Designing a nanobody against a Toprim domain-containing protein

The target is a Toprim domain-containing protein from Nostoc edaphicum.

Target sequence: MDEQRNILFIKRDLDGEKTGALIWSKPRQNHRTVEYDQNTSTPYGWFYLRLGGQPTDKVENVFLCSTPIDAMSAATYLISSCKGLPPTRTMLIVADDPNNLPMEFLKSFNRVVVAFNNDEQGNNAASAVLELLPQGKRLKTHNPDWSQELEAHLREEQQKLRQQDRGFSL

Starting nanobody, numbered sequentially like the target: QVQLQESGGGLVQPGGSLRLSCAASGFVDNIFFERWYRQAPGEEREFVAFIFAGTGSTNYADSVKGRFTISRDNGKNTLYLQMNSLKPEDTAVYFCVAKGYDRTESWGQGTQVTVSS

This is the structural model for those sequences.
Amino acid sequence: MDEQRNILFIKRDLDGEKTGALIWSKPRQNHRTVEYDQNTSTPYGWFYLRLGGQPTDKVENVFLCSTPIDAMSAATYLISSCKGLPPTRTMLIVADDPNNLPMEFLKSFNRVVVAFNNDEQGNNAASAVLELLPQGKRLKTHNPDWSQELEAHLREEQQKLRQQDRGFSL
Amino acid sequence: QVQLQESGGGLVQPGGSLRLSCAASGFVDNIFFERWYRQAPGEEREFVAFIFAGTGSTNYADSVKGRFTISRDNGKNTLYLQMNSLKPEDTAVYFCVAKGYDRTESWGQGTQVTVSS
Repeated sequence: MDEQRNILFIKRDLDGEKTGALIWSKPRQNHRTVEYDQNTSTPYGWFYLRLGGQPTDKVENVFLCSTPIDAMSAATYLISSCKGLPPTRTMLIVADDPNNLPMEFLKSFNRVVVAFNNDEQGNNAASAVLELLPQGKRLKTHNPDWSQELEAHLREEQQKLRQQDRGFSL
Repeated sequence: QVQLQESGGGLVQPGGSLRLSCAASGFVDNIFFERWYRQAPGEEREFVAFIFAGTGSTNYADSVKGRFTISRDNGKNTLYLQMNSLKPEDTAVYFCVAKGYDRTESWGQGTQVTVSS
């Protein structure tokens, strides 16, 4: 039967043309890997997703994430936080190589949310990007990655609905 | 840390209007988004409205769409909730909430809104 299946996260340029893929392999012992597709001729391009607003709207809100899983987790966090899809067109871009970012595109926004993971590599990448991008804001998780952060966030949201008098003045 | 202070609550007749304010102080540049919640006696806390501090984009609970408007005055670091066409079921304590870029969460102490004839 099927041994192991990889998930491909397609990389595209800003015009949407395919440029490669990131390969996510199932963890053998809780280890996750992301690697380039061997058919990629260049690292140019990114995995990204868009949500909120209308599909034809210009992007007004941009997030930089470490991996495709983290981008999807952060998008889910945003939907939960907004209590629905964001009302403006929002783009989450995976910076699998933080030295390979569409800097001219990013500089066109009044704010770019730098949402790299809260680990040594992600924090170093965030510092490097923020030096080049003064309108950037570091969105830092409490947990090491966005999937763990999302799980904690959803648990906290449930607790808020159940609490009636903890920590509030009337 | 961010400190929040609500004001503007009170007693109003059905169909009336109120404007709630939420003044933010402290590390206000840390604010990522803000929300209004409300809680009626004996009820669970209910989401009312959301705003991103950066883009100003908003979302609302279905029960208040078209009647309530969330907004920010960035110069005053103040969040507002304009409540129009008020109904008795809008009676509650209203809380403002700020979520920081560092994921810290700050709550105001609440302001009472009472809608009765």

All structures and binding effects here are computed and would need checking by experiment.

Q: What does the replacement R35I do in the binder's CDR1 loop?

A: It is computed to be unfavorable, so the starting design remains the parent. R35 sits near the like charge of target K83, whereas I35 only grazes target S81. Binder R45 also gains a backbone hydrogen bond to target Q164. Removing a repulsion would normally help, so the contacts leave this result unexplained.

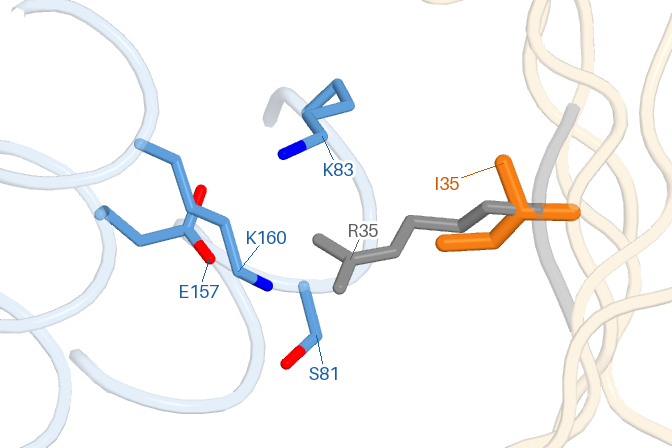
R35I, with the old side chain gray, the new one orange, and target S81, K83, E157 and K160 blue. Throughout, dashed lines are the polar contacts of just the one model drawn; the text follows the consensus of the predictions, so the two can differ.

Q: What about F50T in CDR2 with E105P in CDR3?

A: The pair is predicted to destabilize the complex greatly and is dropped. In the parent, F50 rests against target S81 and C82, and E105 forms a salt bridge with target K160. The mutant cannot be placed reliably. Threonine offers less surface, and proline removes the charge and restricts the backbone, so either could be responsible.

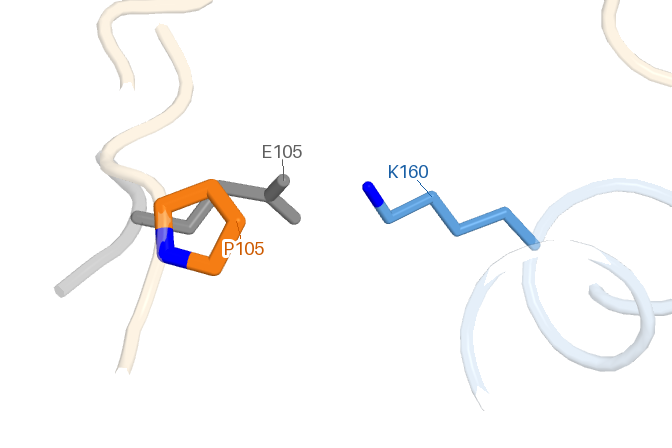
E105P laid onto the parent's pose, beside target K160.

Q: How do Y101F and T104L fare together in CDR3?

A: They are computed to be highly unfavorable, and the parent stays. Y101 hydrogen-bonds to target R111, lies against V113, K137, R138 and L139, and pairs backbones with K140. Binder T104 has no lasting contact. Losing the tyrosine hydroxyl may matter, but with two replacements and no dependable pose, that is only an inference.

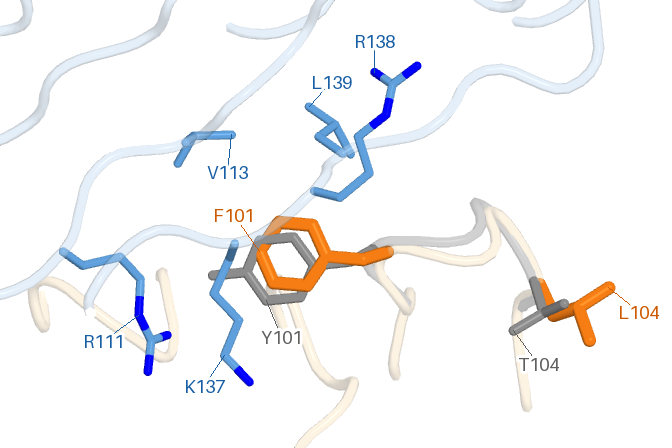
Y101F and T104L on the parent's pose, with target R111, V113, K137, R138 and L139.

Q: What happens with F50I alone?

A: A large destabilization is predicted, so F50 stays. Isoleucine still meets target S81 and C82, and binder Q39 gains contacts with target Q164. The flat ring probably fits this surface better than a branched chain does, even with the same neighbors.

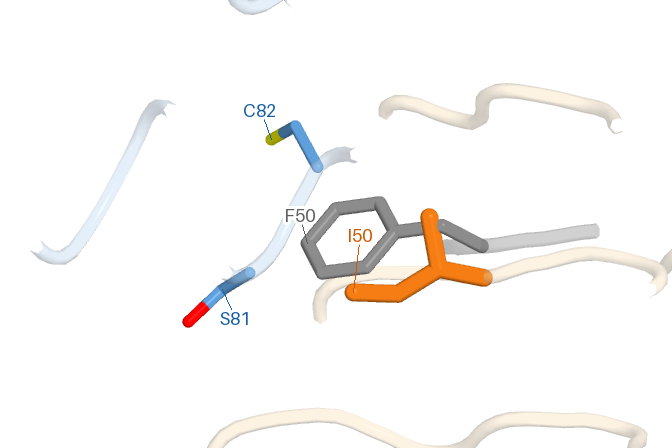
F50I beside target S81 and C82.

Q: And F50M with F52W, both in CDR2?

A: This mutant is computed to be strongly unfavorable and is set aside. Both parent rings lean on target C82, with F50 also covering target S81. The mutant's pose is uncertain, so the cause could be the lost ring at 50, the added bulk at 52, or both.

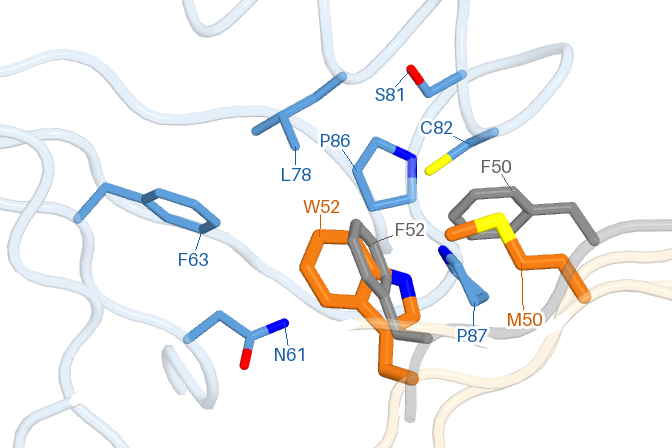
F50M and F52W with target N61, F63, L78, S81, C82, P86 and P87.

Q: What follows from R103Y and T104N in CDR3?

A: They are predicted to stabilize the complex, and this mutant becomes the parent. Y103 gives up arginine's salt bridge to target E149 and hydrogen bond to Y77, but still packs against both and H142, and adds T141 and W146. Binder N104 hydrogen-bonds to target H142, where threonine had no steady partner. Broader packing, the new bond or both may account for the gain.

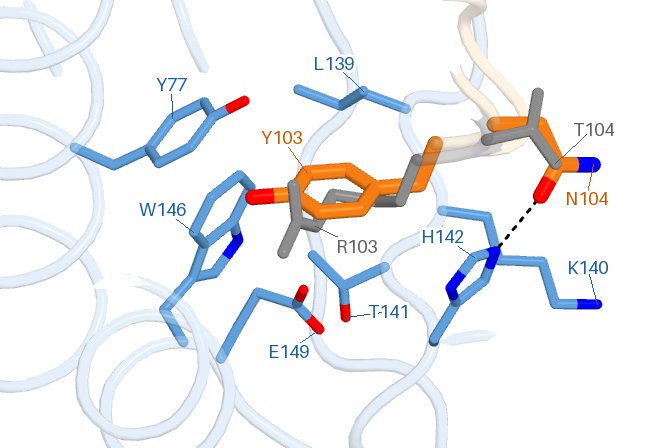
R103Y and T104N among target Y77, T141, H142, W146 and E149.

Q: How does the new parent respond to R35Y with N104R?

A: The computed effect is very unfavorable, and neither is kept. Where R35 brushed target S81, Y35 hydrogen-bonds to its backbone, but R104 loses the bond to target H142. Other contacts shift too: binder Y37 gains a bond to target K83, while F50 leaves target S81 and Y101 leaves target V113. The new bonds apparently fail to offset the losses.

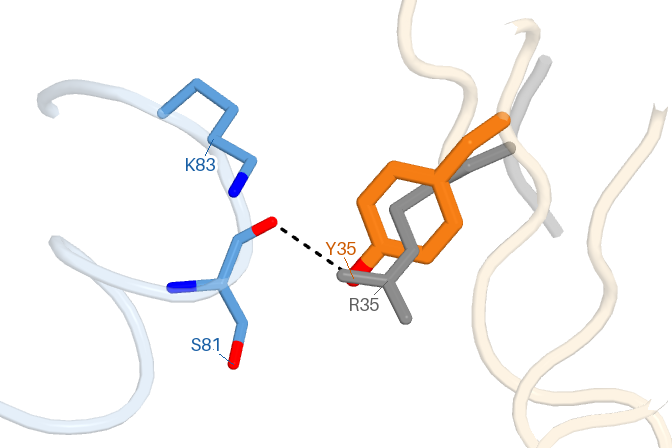
R35Y near target S81 and K83.

Q: What does T58A do in CDR2?

A: It is computed to be favorable and joins the parent. Both residues only skim target P87. However, neighboring binder N59 now packs against that proline and hydrogen-bonds to the backbone of target L85, while binder T55 loses packing with target N61. The smaller side chain may let the loop settle differently.

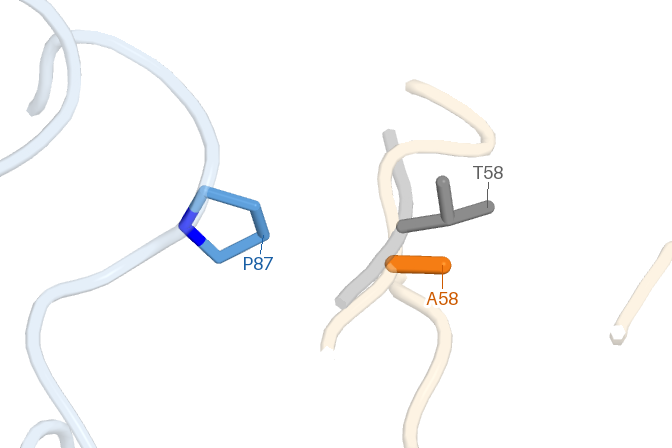
T58A beside target P87.

Q: What about N30Q in CDR1?

A: The predicted effect is neutral, so the parent stands. Asparagine scarcely reaches target K137, and glutamine makes no lasting contact, suggesting a peripheral position.

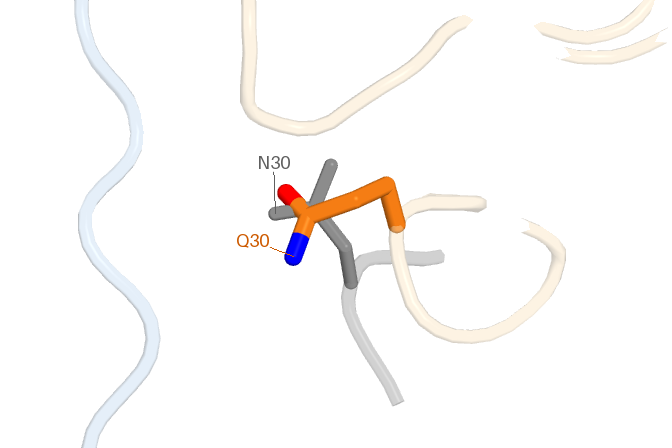
N30Q, with no target residue close enough to draw.

Q: What comes of S57G in CDR2 with Y103L in CDR3?

A: Stabilization is predicted, and both are carried forward. G57 loosens serine's contact with target P87 and T88. L103 loses tyrosine's contact with target H142 and a hydrogen bond it makes to E149 in this parent, but keeps the other packing and adds L139. Elsewhere, binder F52 reaches target P86, T55 bonds to target N61, and K99 bonds to target Y77. Nonpolar packing seems sufficient at 103, though neither replacement can be credited alone.

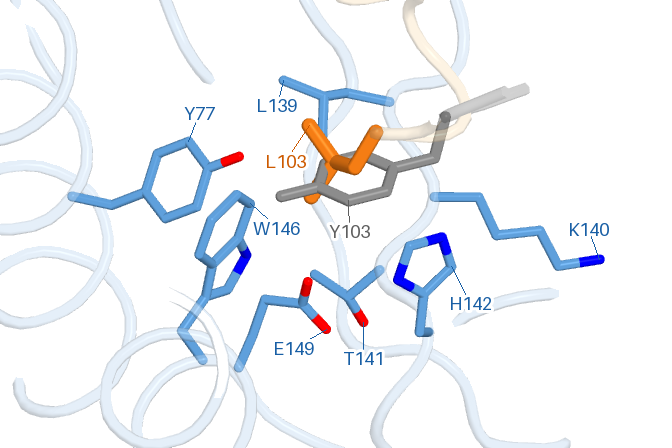
Y103L among target Y77, L139, T141, H142, W146 and E149.

Q: How does F50W fare?

A: It is predicted to destabilize the complex and is discarded. Tryptophan keeps phenylalanine's contacts with target C82 and P87 but loses S81. Binder F52 shifts from target P86 and P87 to N61, and binder A53 gains a backbone bond to target R111. The larger ring may crowd its neighbor.

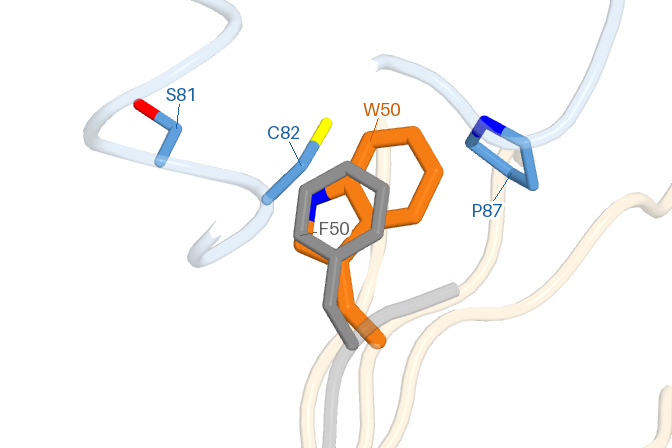
F50W with target S81, C82 and P87.

Q: What do N59S in CDR2 and K99S in CDR3 do together?

A: Little change is computed, and the parent is retained. S59 still meets target P87 but loses the bonds to the C82 and L85 backbone, and binder S99 loses the bond to target Y77. These bonds may add little, or new packing of binder F47 against target C82 may compensate.

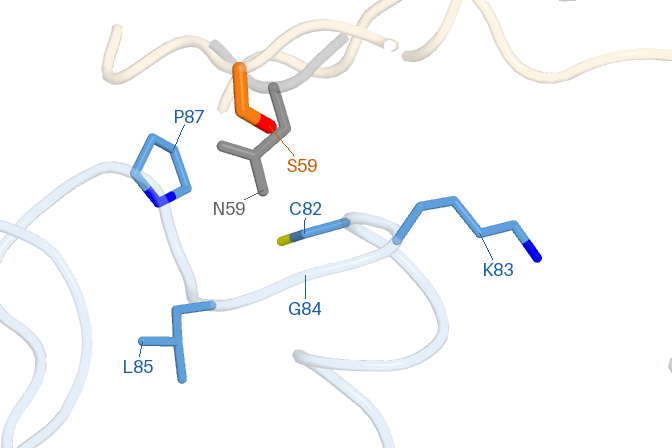
N59S beside target C82, K83, G84, L85 and P87.

Q: And A58W with Y101Q?

A: This pair is predicted to be severely destabilizing and goes no further. In the parent, A58 lightly touches target P87, while Y101 bonds to target R111 and K140 and covers V113, K137 and L139. No reliable pose emerges for the mutant. Losing the ring at 101 or adding bulk at 58 could each be costly.

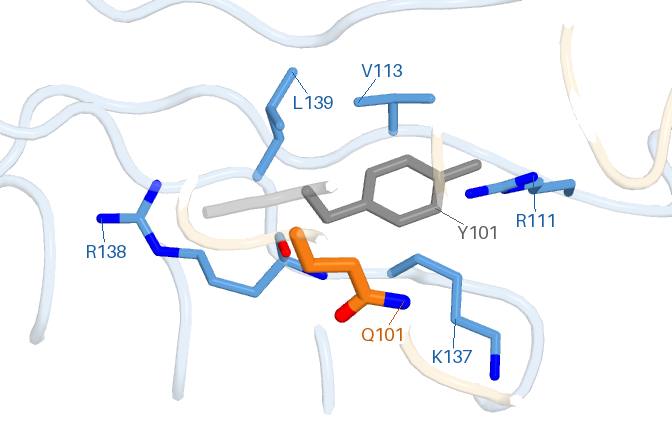
Y101Q with target R111, V113, K137, R138 and L139.

Q: What is the effect of N30D in CDR1 with D102G in CDR3?

A: Predicted stability is about the same, so neither is adopted. Position 30 still grazes target K137. G102 keeps the hydrogen bond to target H142, as a backbone bond needs no side chain, although binder N104 loses its own bond to that histidine.

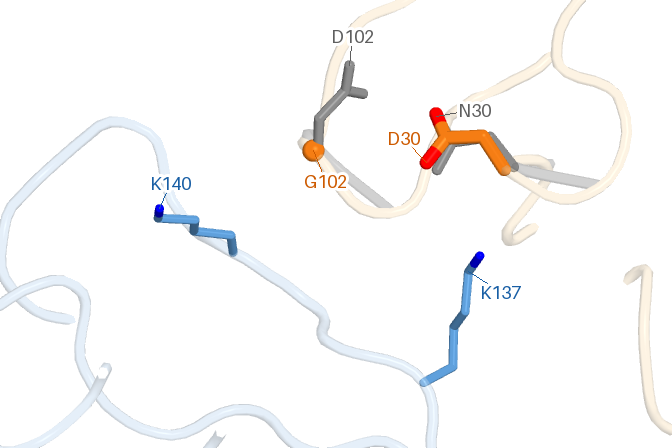
D102G and N30D with target K137 and K140.

Q: How do F52L and T55S fare in CDR2?

A: They are computed to be roughly neutral, leaving the parent in place. L52 trades packing against target P86 and P87 for glancing contact with N61 and R111. Binder S55 keeps the hydrogen bond to target N61 but loses packing there and at E60. That packing appears dispensable.

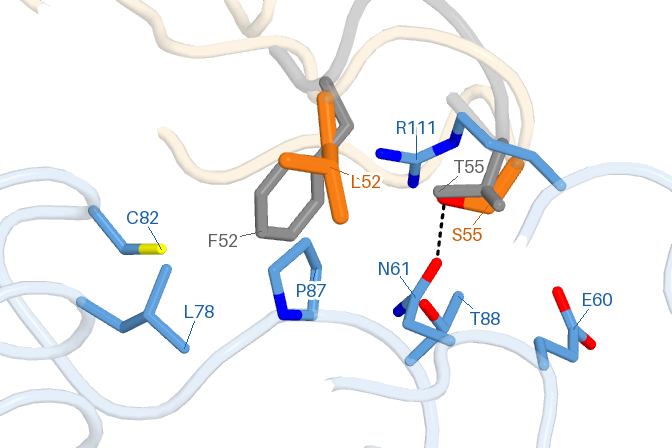
F52L and T55S near target E60, N61, P87 and R111.

The best design carries S57G, T58A, R103L and T104N. It is computed to be far more favorable than the start, with a confidently modelled interface.

Final sequence: QVQLQESGGGLVQPGGSLRLSCAASGFVDNIFFERWYRQAPGEEREFVAFIFAGTGGANYADSVKGRFTISRDNGKNTLYLQMNSLKPEDTAVYFCVAKGYDLNESWGQGTQVTVSS

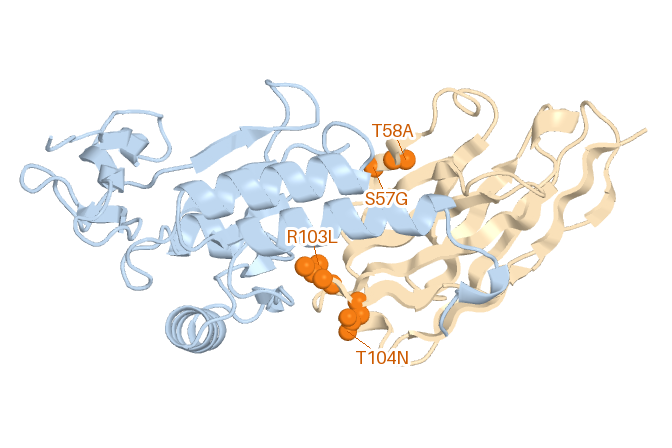
The final complex, with the target pale blue, the binder pale orange and side chains that differ from the start as orange spheres.

For this target, the predictions favor phenylalanine at binder position 50, against target S81, C82 and P87, and leucine at 103, among target Y77, L139 and W146. They support keeping tyrosine at 101, where it bonds to target R111 and covers V113, K137 and L139, although 101 and 103 were only changed in pairs. Small residues suit 57 and 58, with the clearest evidence for alanine at 58. Binder F32, F33 and F47 also supply packing but are untested, and E105 pairs with target K160.

Positions 30, 55, 59, 99 and 102 tolerate the replacements tried, and 52 accepts leucine. The predictions argue against replacing F50, Y101 or R35, and against assuming that an extra hydrogen bond or a removed repulsion will stabilize the complex.